Designing a Minibinder for a NifU Family Fe-S Cluster Assembly Protein

The surface covered by the binder consists of two cysteine-bearing loops, one with an exposed phenylalanine, and the neighboring helices. It belongs to a SUF system NifU family Fe-S cluster assembly protein from Chloroflexota. The 92-residue helical binder meets it through its first and fifth helices.

Target sequence: MYDEKILTLYNSIIQNHSRAPQNQSPINLITHQAIAINKFCGDEVQLNLKYNQNNFNISDLQLIAKGCSISIASSSIVSTLIIGLSSEKINLTRQIFEKMLDNQNITDTEIMLLGDLIYFQPLSQIQIRKKCSLLIWKSIENIKPLNPIEI

Starting binder: FNMLDLMPFEDKFHDLMGLILSGEITERKFRRWMRRVLGSDEHRNMSRRAKRLLREFGRRFLRARTLEEKKEVYSIYYKELRDMLREEALAS

This is the structural model for those sequences.
Amino acid sequence: MYDEKILTLYNSIIQNHSRAPQNQSPINLITHQAIAINKFCGDEVQLNLKYNQNNFNISDLQLIAKGCSISIASSSIVSTLIIGLSSEKINLTRQIFEKMLDNQNITDTEIMLLGDLIYFQPLSQIQIRKKCSLLIWKSIENIKPLNPIEI
Amino acid sequence: FNMLDLMPFEDKFHDLMGLILSGEITERKFRRWMRRVLGSDEHRNMSRRAKRLLREFGRRFLRARTLEEKKEVYSIYYKELRDMLREEALAS
């Protein structure tokens, strides 16, 4: 049951994010929500979001995550990376992360964009745990307005 | 090196989930996994209710006859245990 490569994931960066996730505090003026649930185990990641009216970037968020340490830590790190980003930049960051998990070469610039997500590289060899690290991105795909804007 | 000190409860369950979904789970592997969990500090510190639920999981998992039944038992009990432990931690 034990795999030495999986143990390299339990470094101090990953452990800190899993034990004390960033952005857990409630926020004011929520405009959007998202949730994703792993259909097999029921682990879940929810986002409460506030969008900036001028540039339509995420200006603030609350992360609510339940699950294994990998899903919590990846969600915490992603939450810190996406504040202030456009949807295009968020999607680019996801694409780079998925490239890394597929063992594709990524450039030095792409490594810098990933930030602390680089510590998930060992998951490229552990298929079932890859899905844990991707739950946050499935939540982001599901972003919906709380009160749909009337035309 | 004490492996049980590195992985939280949820992550130990996800190791088991990997064996189930890959079809590599056997009774011997499950019993080894269960001994790892039962010997952990996390188990020692669980409430009586949580310990009972974990042992019920063990009995139901071993009695399940098909892989699909084992998947269902896993999903139900992992979620119940995760939520119970989270709720108990917040109350303390």
């Amino acid at each position: 049951m034990y795999d030495e490569k999986i143990l390299t994931l339990y470094n101090s960066i990953i452990q800190n994010h899993s034990r004390a996730p960033q952005n857990q505090s409630p926020i004011n003026l929520i405009t959007h929500q998202a949730i994703a649930i792993n259909k097999f185990c029921g682990d879940e990641v929810q986002l409460n979001l506030k969008y900036n009216q001028n540039n339509f970037n995420i200006s603030d968020l609350q992360l609510i995550a339940k699950g294994c340490s990998i899903s919590i830590a990846s969600s915490s790190i992603v939450s810190t990376l996406i504040i202030g980003l456009s949807s295009e930049k968020i999607n680019l960051t996801r694409q780079i992360f998925e490239k890394m998990l597929d063992n594709q070469n990524i450039t030095d610039t792409e490594i810098m964009l990933l930030g602390d997500l680089i510590y998930f590289q060992p998951l490229s060899q552990i298929q079932i745990r890859k899905k844990c690290s991707l739950l946050i991105w499935k939540s982001i795909e599901n972003i919906k307005p709380l009160n749909p804007i009337e035309i | 090196f004490n492996m049980l000190d590195l992985m939280p409860f949820e992550d130990k369950f996800h190791d088991l989930m990997g064996l189930i979904l890959s079809g590599e789970i056997t009774e011997r592997k499950f019993r080894r996994w269960m001994r790892r969990v039962l010997g952990s500090d996390e188990h020692r510190n669980m409430s009586r209710r949580a310990k009972r639920l974990l042992r019920e999981f063990g009995r139901r998992f071993l009695r399940a006859r098909t892989l699909e039944e084992k998947k269902e038992v896993y999903s139900i009990y992992y979620k119940e245990l995760r939520d119970m432990l989270r709720e108990e931690a917040l109350a303390s």

All structures and effects on binding described here come from computation, not experiment. Each mutant is compared with the parent sequence, the best design up to that point. Residues belong to the binder unless marked as the target's.

1. R86Y underperforms the parent sequence by a wide margin in silico. In helix 5, R86 hydrogen-bonds to the backbone of target A65 and rests against target K66. The mutant has no reliable docked position, perhaps because a rigid ring cannot reproduce arginine's flexible reach to the backbone.

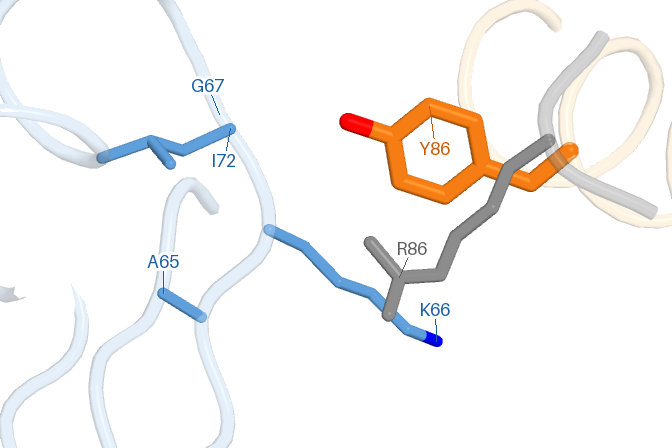
R86Y near target A65, K66, G67 and I72, with the old side chain gray, the new one orange and target residues blue. Each close-up shows one of several predicted models, with close polar atoms joined by dashes; the text counts only contacts that most of the models share.

2. M7R also underperforms badly in silico. M7, in helix 1, lies against target I6 and Y10, whereas the arginine mutant cannot be placed with confidence. Putting a charge on this hydrophobic patch is a likely cause.

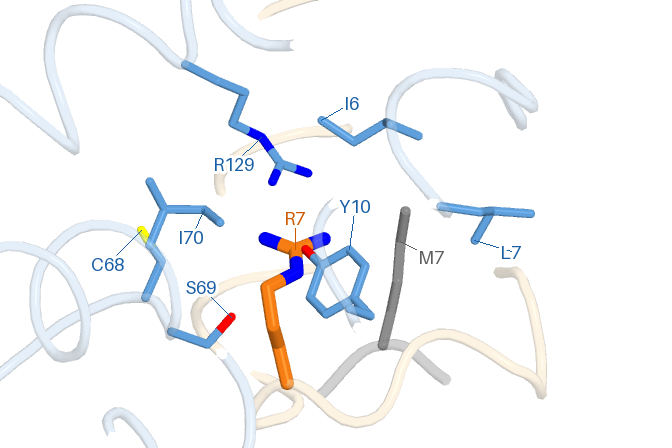
M7R, laid onto the parent's pose, with target I6, L7, Y10, S69 and R129.

3. With S75E, the binder underperforms in silico. The small hydroxyl of S75, in helix 5, hydrogen-bonds to the backbone of target F40. Glutamate still touches F40 but loses that bond, which a new contact between L4 and target Y2 apparently cannot offset.

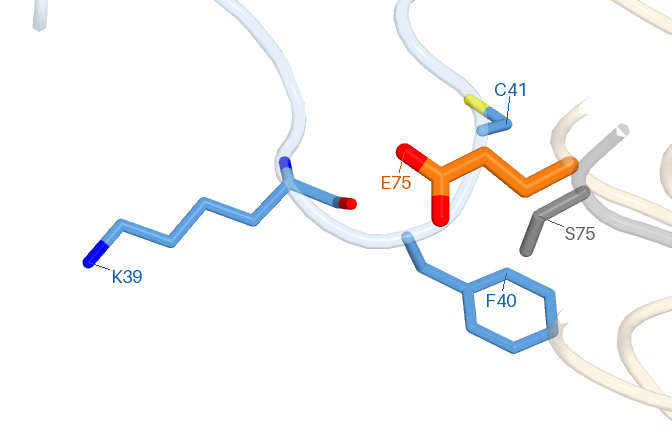
S75E beside target K39, F40 and C41.

4. Y78T falls far behind, underperforming in silico. From helix 5, Y78 covers target C41 and D43 and hydrogen-bonds to D43. Threonine is probably too short to do either, and no dependable binding arrangement emerges.

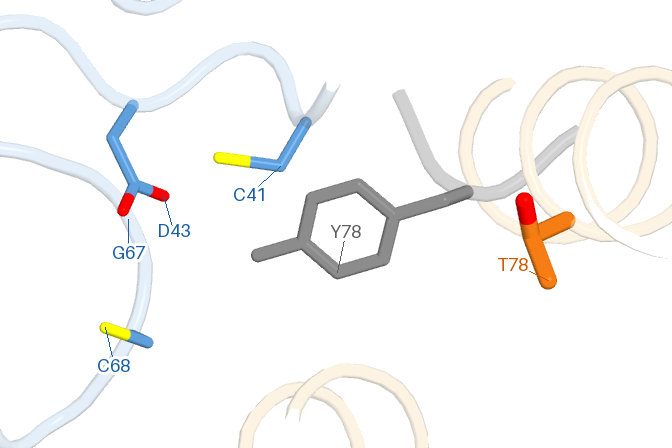
Y78T with target C41, D43, G67 and C68.

5. The D15N mutant underperforms in silico. Its helix 1 salt bridge to target R129 becomes a neutral hydrogen bond, and S75 loses its bond to the target F40 backbone. Charge pairing seems useful while these residues face each other.

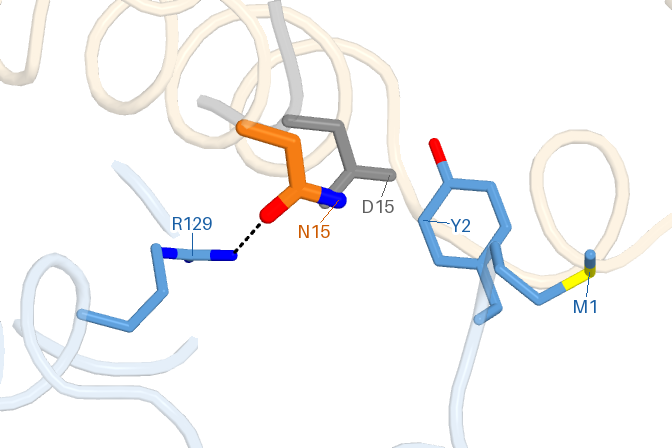
D15N with target M1, Y2 and R129.

6. E10Q/W33Y underperforms severely in silico. In the parent, E10 of helix 1 sits against target G67 and C68, while W33 of helix 2 has no lasting target contact. The mutant's placement is uncertain. Either losing the charge or disturbing the binder's own packing could be responsible.

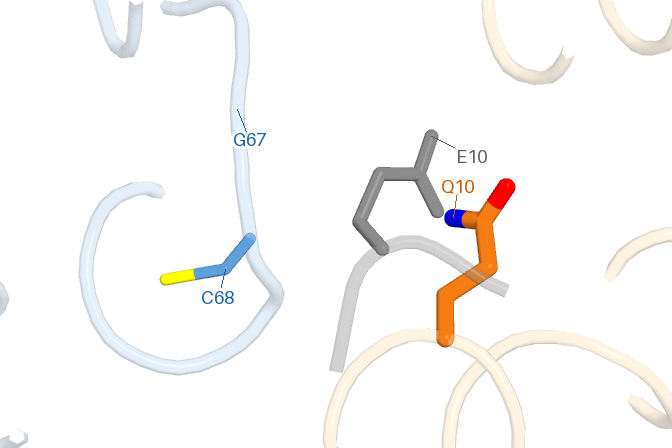
The E10Q change beside target G67 and C68.

7. M17E greatly outperforms the parent sequence in silico. M17, in helix 1, touches target F40, C41 and I128. Glutamate keeps the F40 and I128 contacts and adds a salt bridge to target K131, suggesting that this site suits a carbon stem with a charged tip. The binder also shifts: M3 leaves target L7 for S18 and R19, and E10 leaves target G67 and bonds to the target S69 backbone. M17E is carried forward.

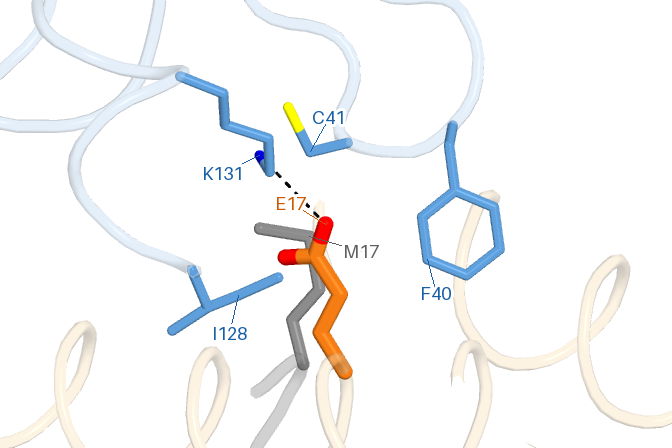
M17E among target F40, C41, I128 and K131.

8. R86Q underperforms heavily in silico. In the shifted parent, R86 hydrogen-bonds to the backbone of target S18 and leans on target I72. The shorter, neutral glutamine bonds to the backbone of target G67 instead. Together with the tyrosine result, this suggests a need for arginine's reach or charge.

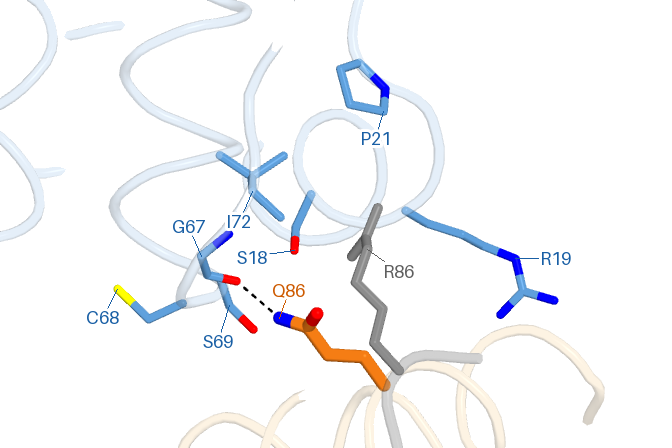
R86Q with target S18, R19, G67 and I72.

9. In silico, P8L outperforms its parent. Both proline and leucine touch target Y2 and Y10, but M7 now gains contacts with target I14 and Q15, while H14 leaves target C68. Leucine restores a backbone NH and may let helix 1 settle more comfortably. P8L joins the parent sequence.

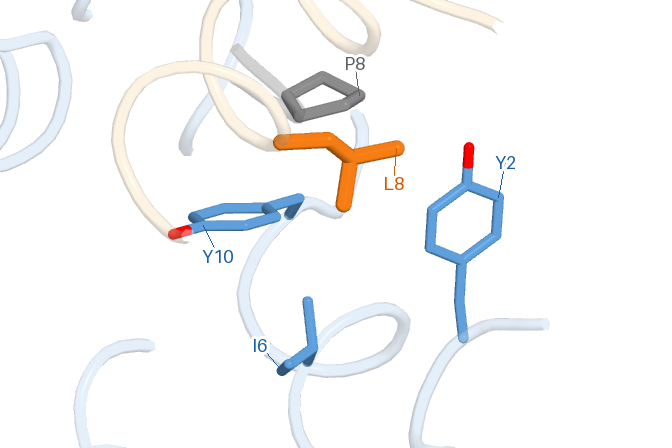
P8L near target Y2, I6 and Y10.

10. D41M performs on a par with the parent in silico and is not kept. Either side chain at this helix 3 position only grazes target Y2, so its chemistry probably matters little. H14 loses contact with target C132 at no evident cost.

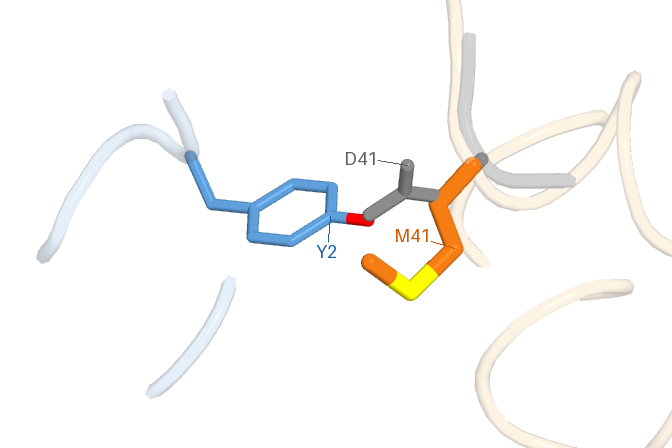
D41M and target Y2.

11. Y74D underperforms in silico. The ring of Y74, in helix 5, rests on target F40, which the short, charged aspartate hardly reaches. The backbone bonds from S75 to target F40 and from K79 to target K39 also disappear, so the ring may steady this whole loop contact.

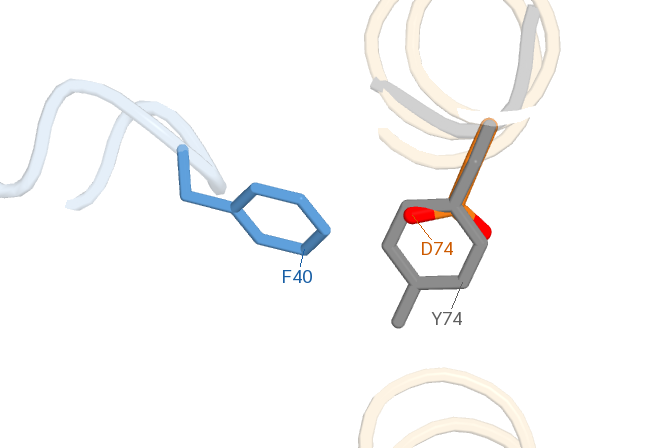
Y74D and target F40.

12. K79R roughly matches the parent in silico, and lysine stays. Both side chains reach from helix 5 to bond with the backbone of target K39 and lie along target C41 and G42. Arginine adds no new partner, while contacts of S75 with target F40 and R82 with target C68 lapse.

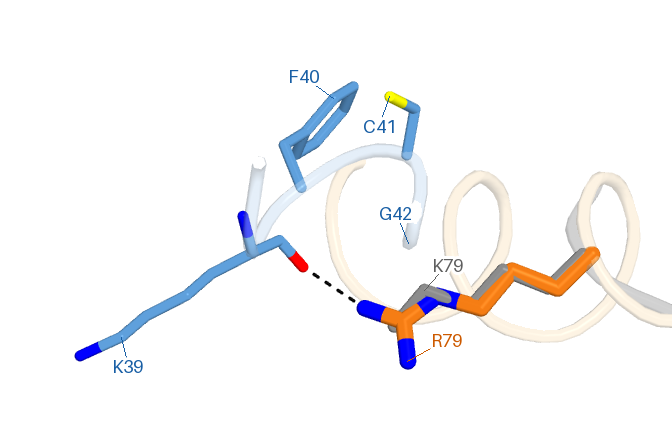
K79R along target K39, F40, C41 and G42.

13. The double mutant L21N/L90F underperforms sharply in silico. In helix 1, asparagine largely gives up leucine's contact with target F40, while in helix 5 phenylalanine keeps leucine's contact with target R19. S75 packing on target F40 and the K79 bond to target K39 are also lost. Weaker coverage of F40 is a plausible cause, though neither change is tested alone.

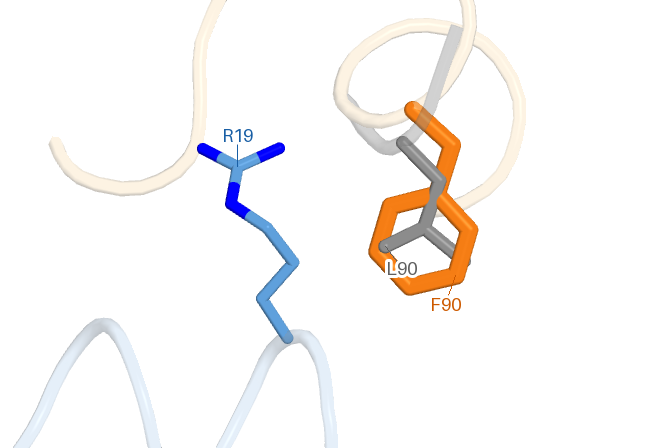
The L90F change beside target R19.

14. Y74W/K79Q outperforms the parent sequence in silico. The larger ring of W74 spans target F40 and C41. Q79 retains lysine's contacts and adds a hydrogen bond to the target F40 backbone. Although L8 leaves target Y10 and H14 leaves target C132, the closer hold on the loop seems to prevail. Both changes are kept, with their separate contributions unknown.

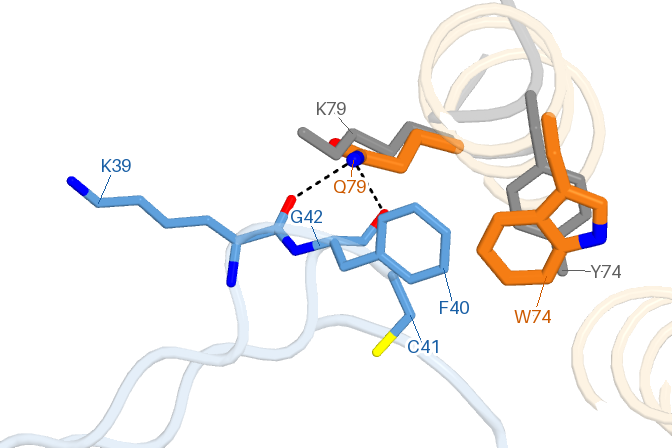
Y74W/K79Q against target K39, F40, C41 and G42.

15. For E17Q, the result is a large underperformance in silico. Glutamine resembles glutamate in size but cannot form the salt bridge to target K131, and it only brushes target F40 and C41. The binder shifts, M7 leaves target I14, and E10 loses its hold on target C68 and the S69 backbone. New contacts near the binder's N-terminus do not compensate. Since neutral methionine also does far worse than glutamate, the negative charge appears to set the pose.

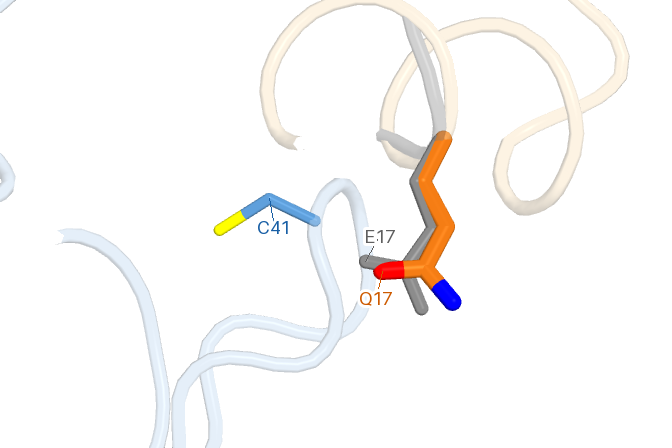
E17Q near target C41, with the old binder laid onto the new pose.

16. D15N, made in the current parent, performs about equally in silico and is not adopted. D15 no longer has a steady target partner, so there is no salt bridge to lose, which probably explains the contrast with mutant 5. N15 skims target I128, and H14 gains contact with it.

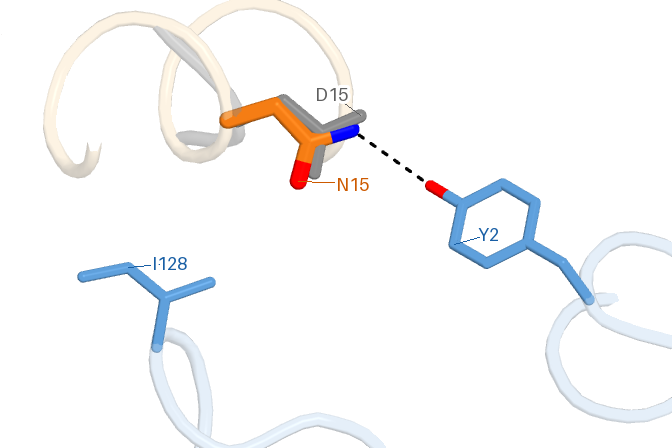
D15N with target Y2 and I128.

17. K71N leaves performance in silico essentially unchanged and is not retained. Lysine and asparagine both touch target F40 from helix 5, and H14 again picks up target I128. The contact at position 71 does not seem to need a positive charge.

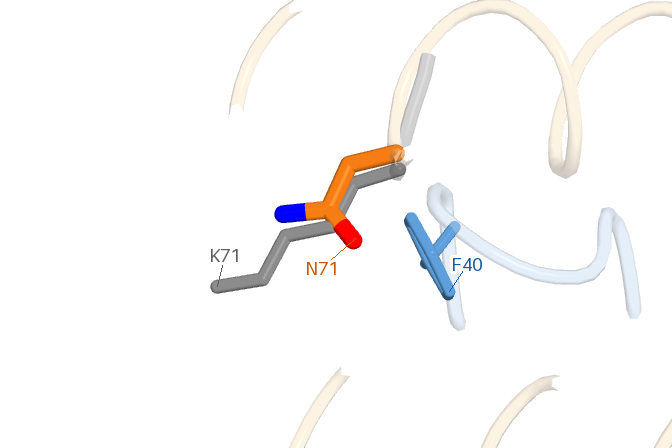
K71N and target F40.

The best design is mutant 14, which carries P8L/M17E/Y74W/K79Q. It far outperforms the starting binder in silico, and its interface is predicted with confidence.

Final sequence: FNMLDLMLFEDKFHDLEGLILSGEITERKFRRWMRRVLGSDEHRNMSRRAKRLLREFGRRFLRARTLEEKKEVWSIYYQELRDMLREEALAS

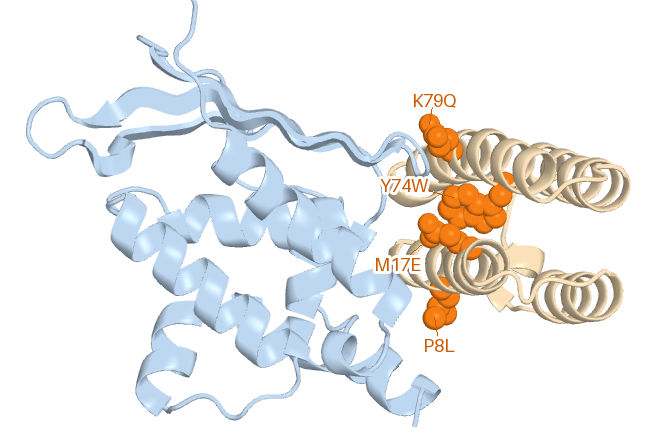
The final complex, with the target pale blue, the binder pale orange and side chains that differ from the start as orange spheres.

On helix 1, the predictions favor glutamate at position 17, where it can lie on target F40 and I128 and pair with target K131. They favor hydrophobic M7 against target Y10 and I14, and leucine over proline at position 8. E10 hydrogen-bonds to target S69 and D11 pairs with target R129, although neither is tested in isolation.

On helix 5, the predictions favor aromatic cover for target F40 and C41 from positions 74 and 78, together with hydrogen bonds to that loop's backbone from a small S75 and a longer polar residue at 79. The best combination found is W74 with Q79. R82 pairs with target D43, and arginine is preferred at 86, where it reaches the target S18 backbone.

The changes to avoid, by these predictions, are neutralizing E17, putting arginine at 7 or glutamate at 75, shrinking the rings at 74 or 78, and replacing R86. The pairs E10Q/W33Y and L21N/L90F are also disfavored. Positions 41 and 71 tolerate the changes tried, as does position 15 once it no longer pairs with target R129.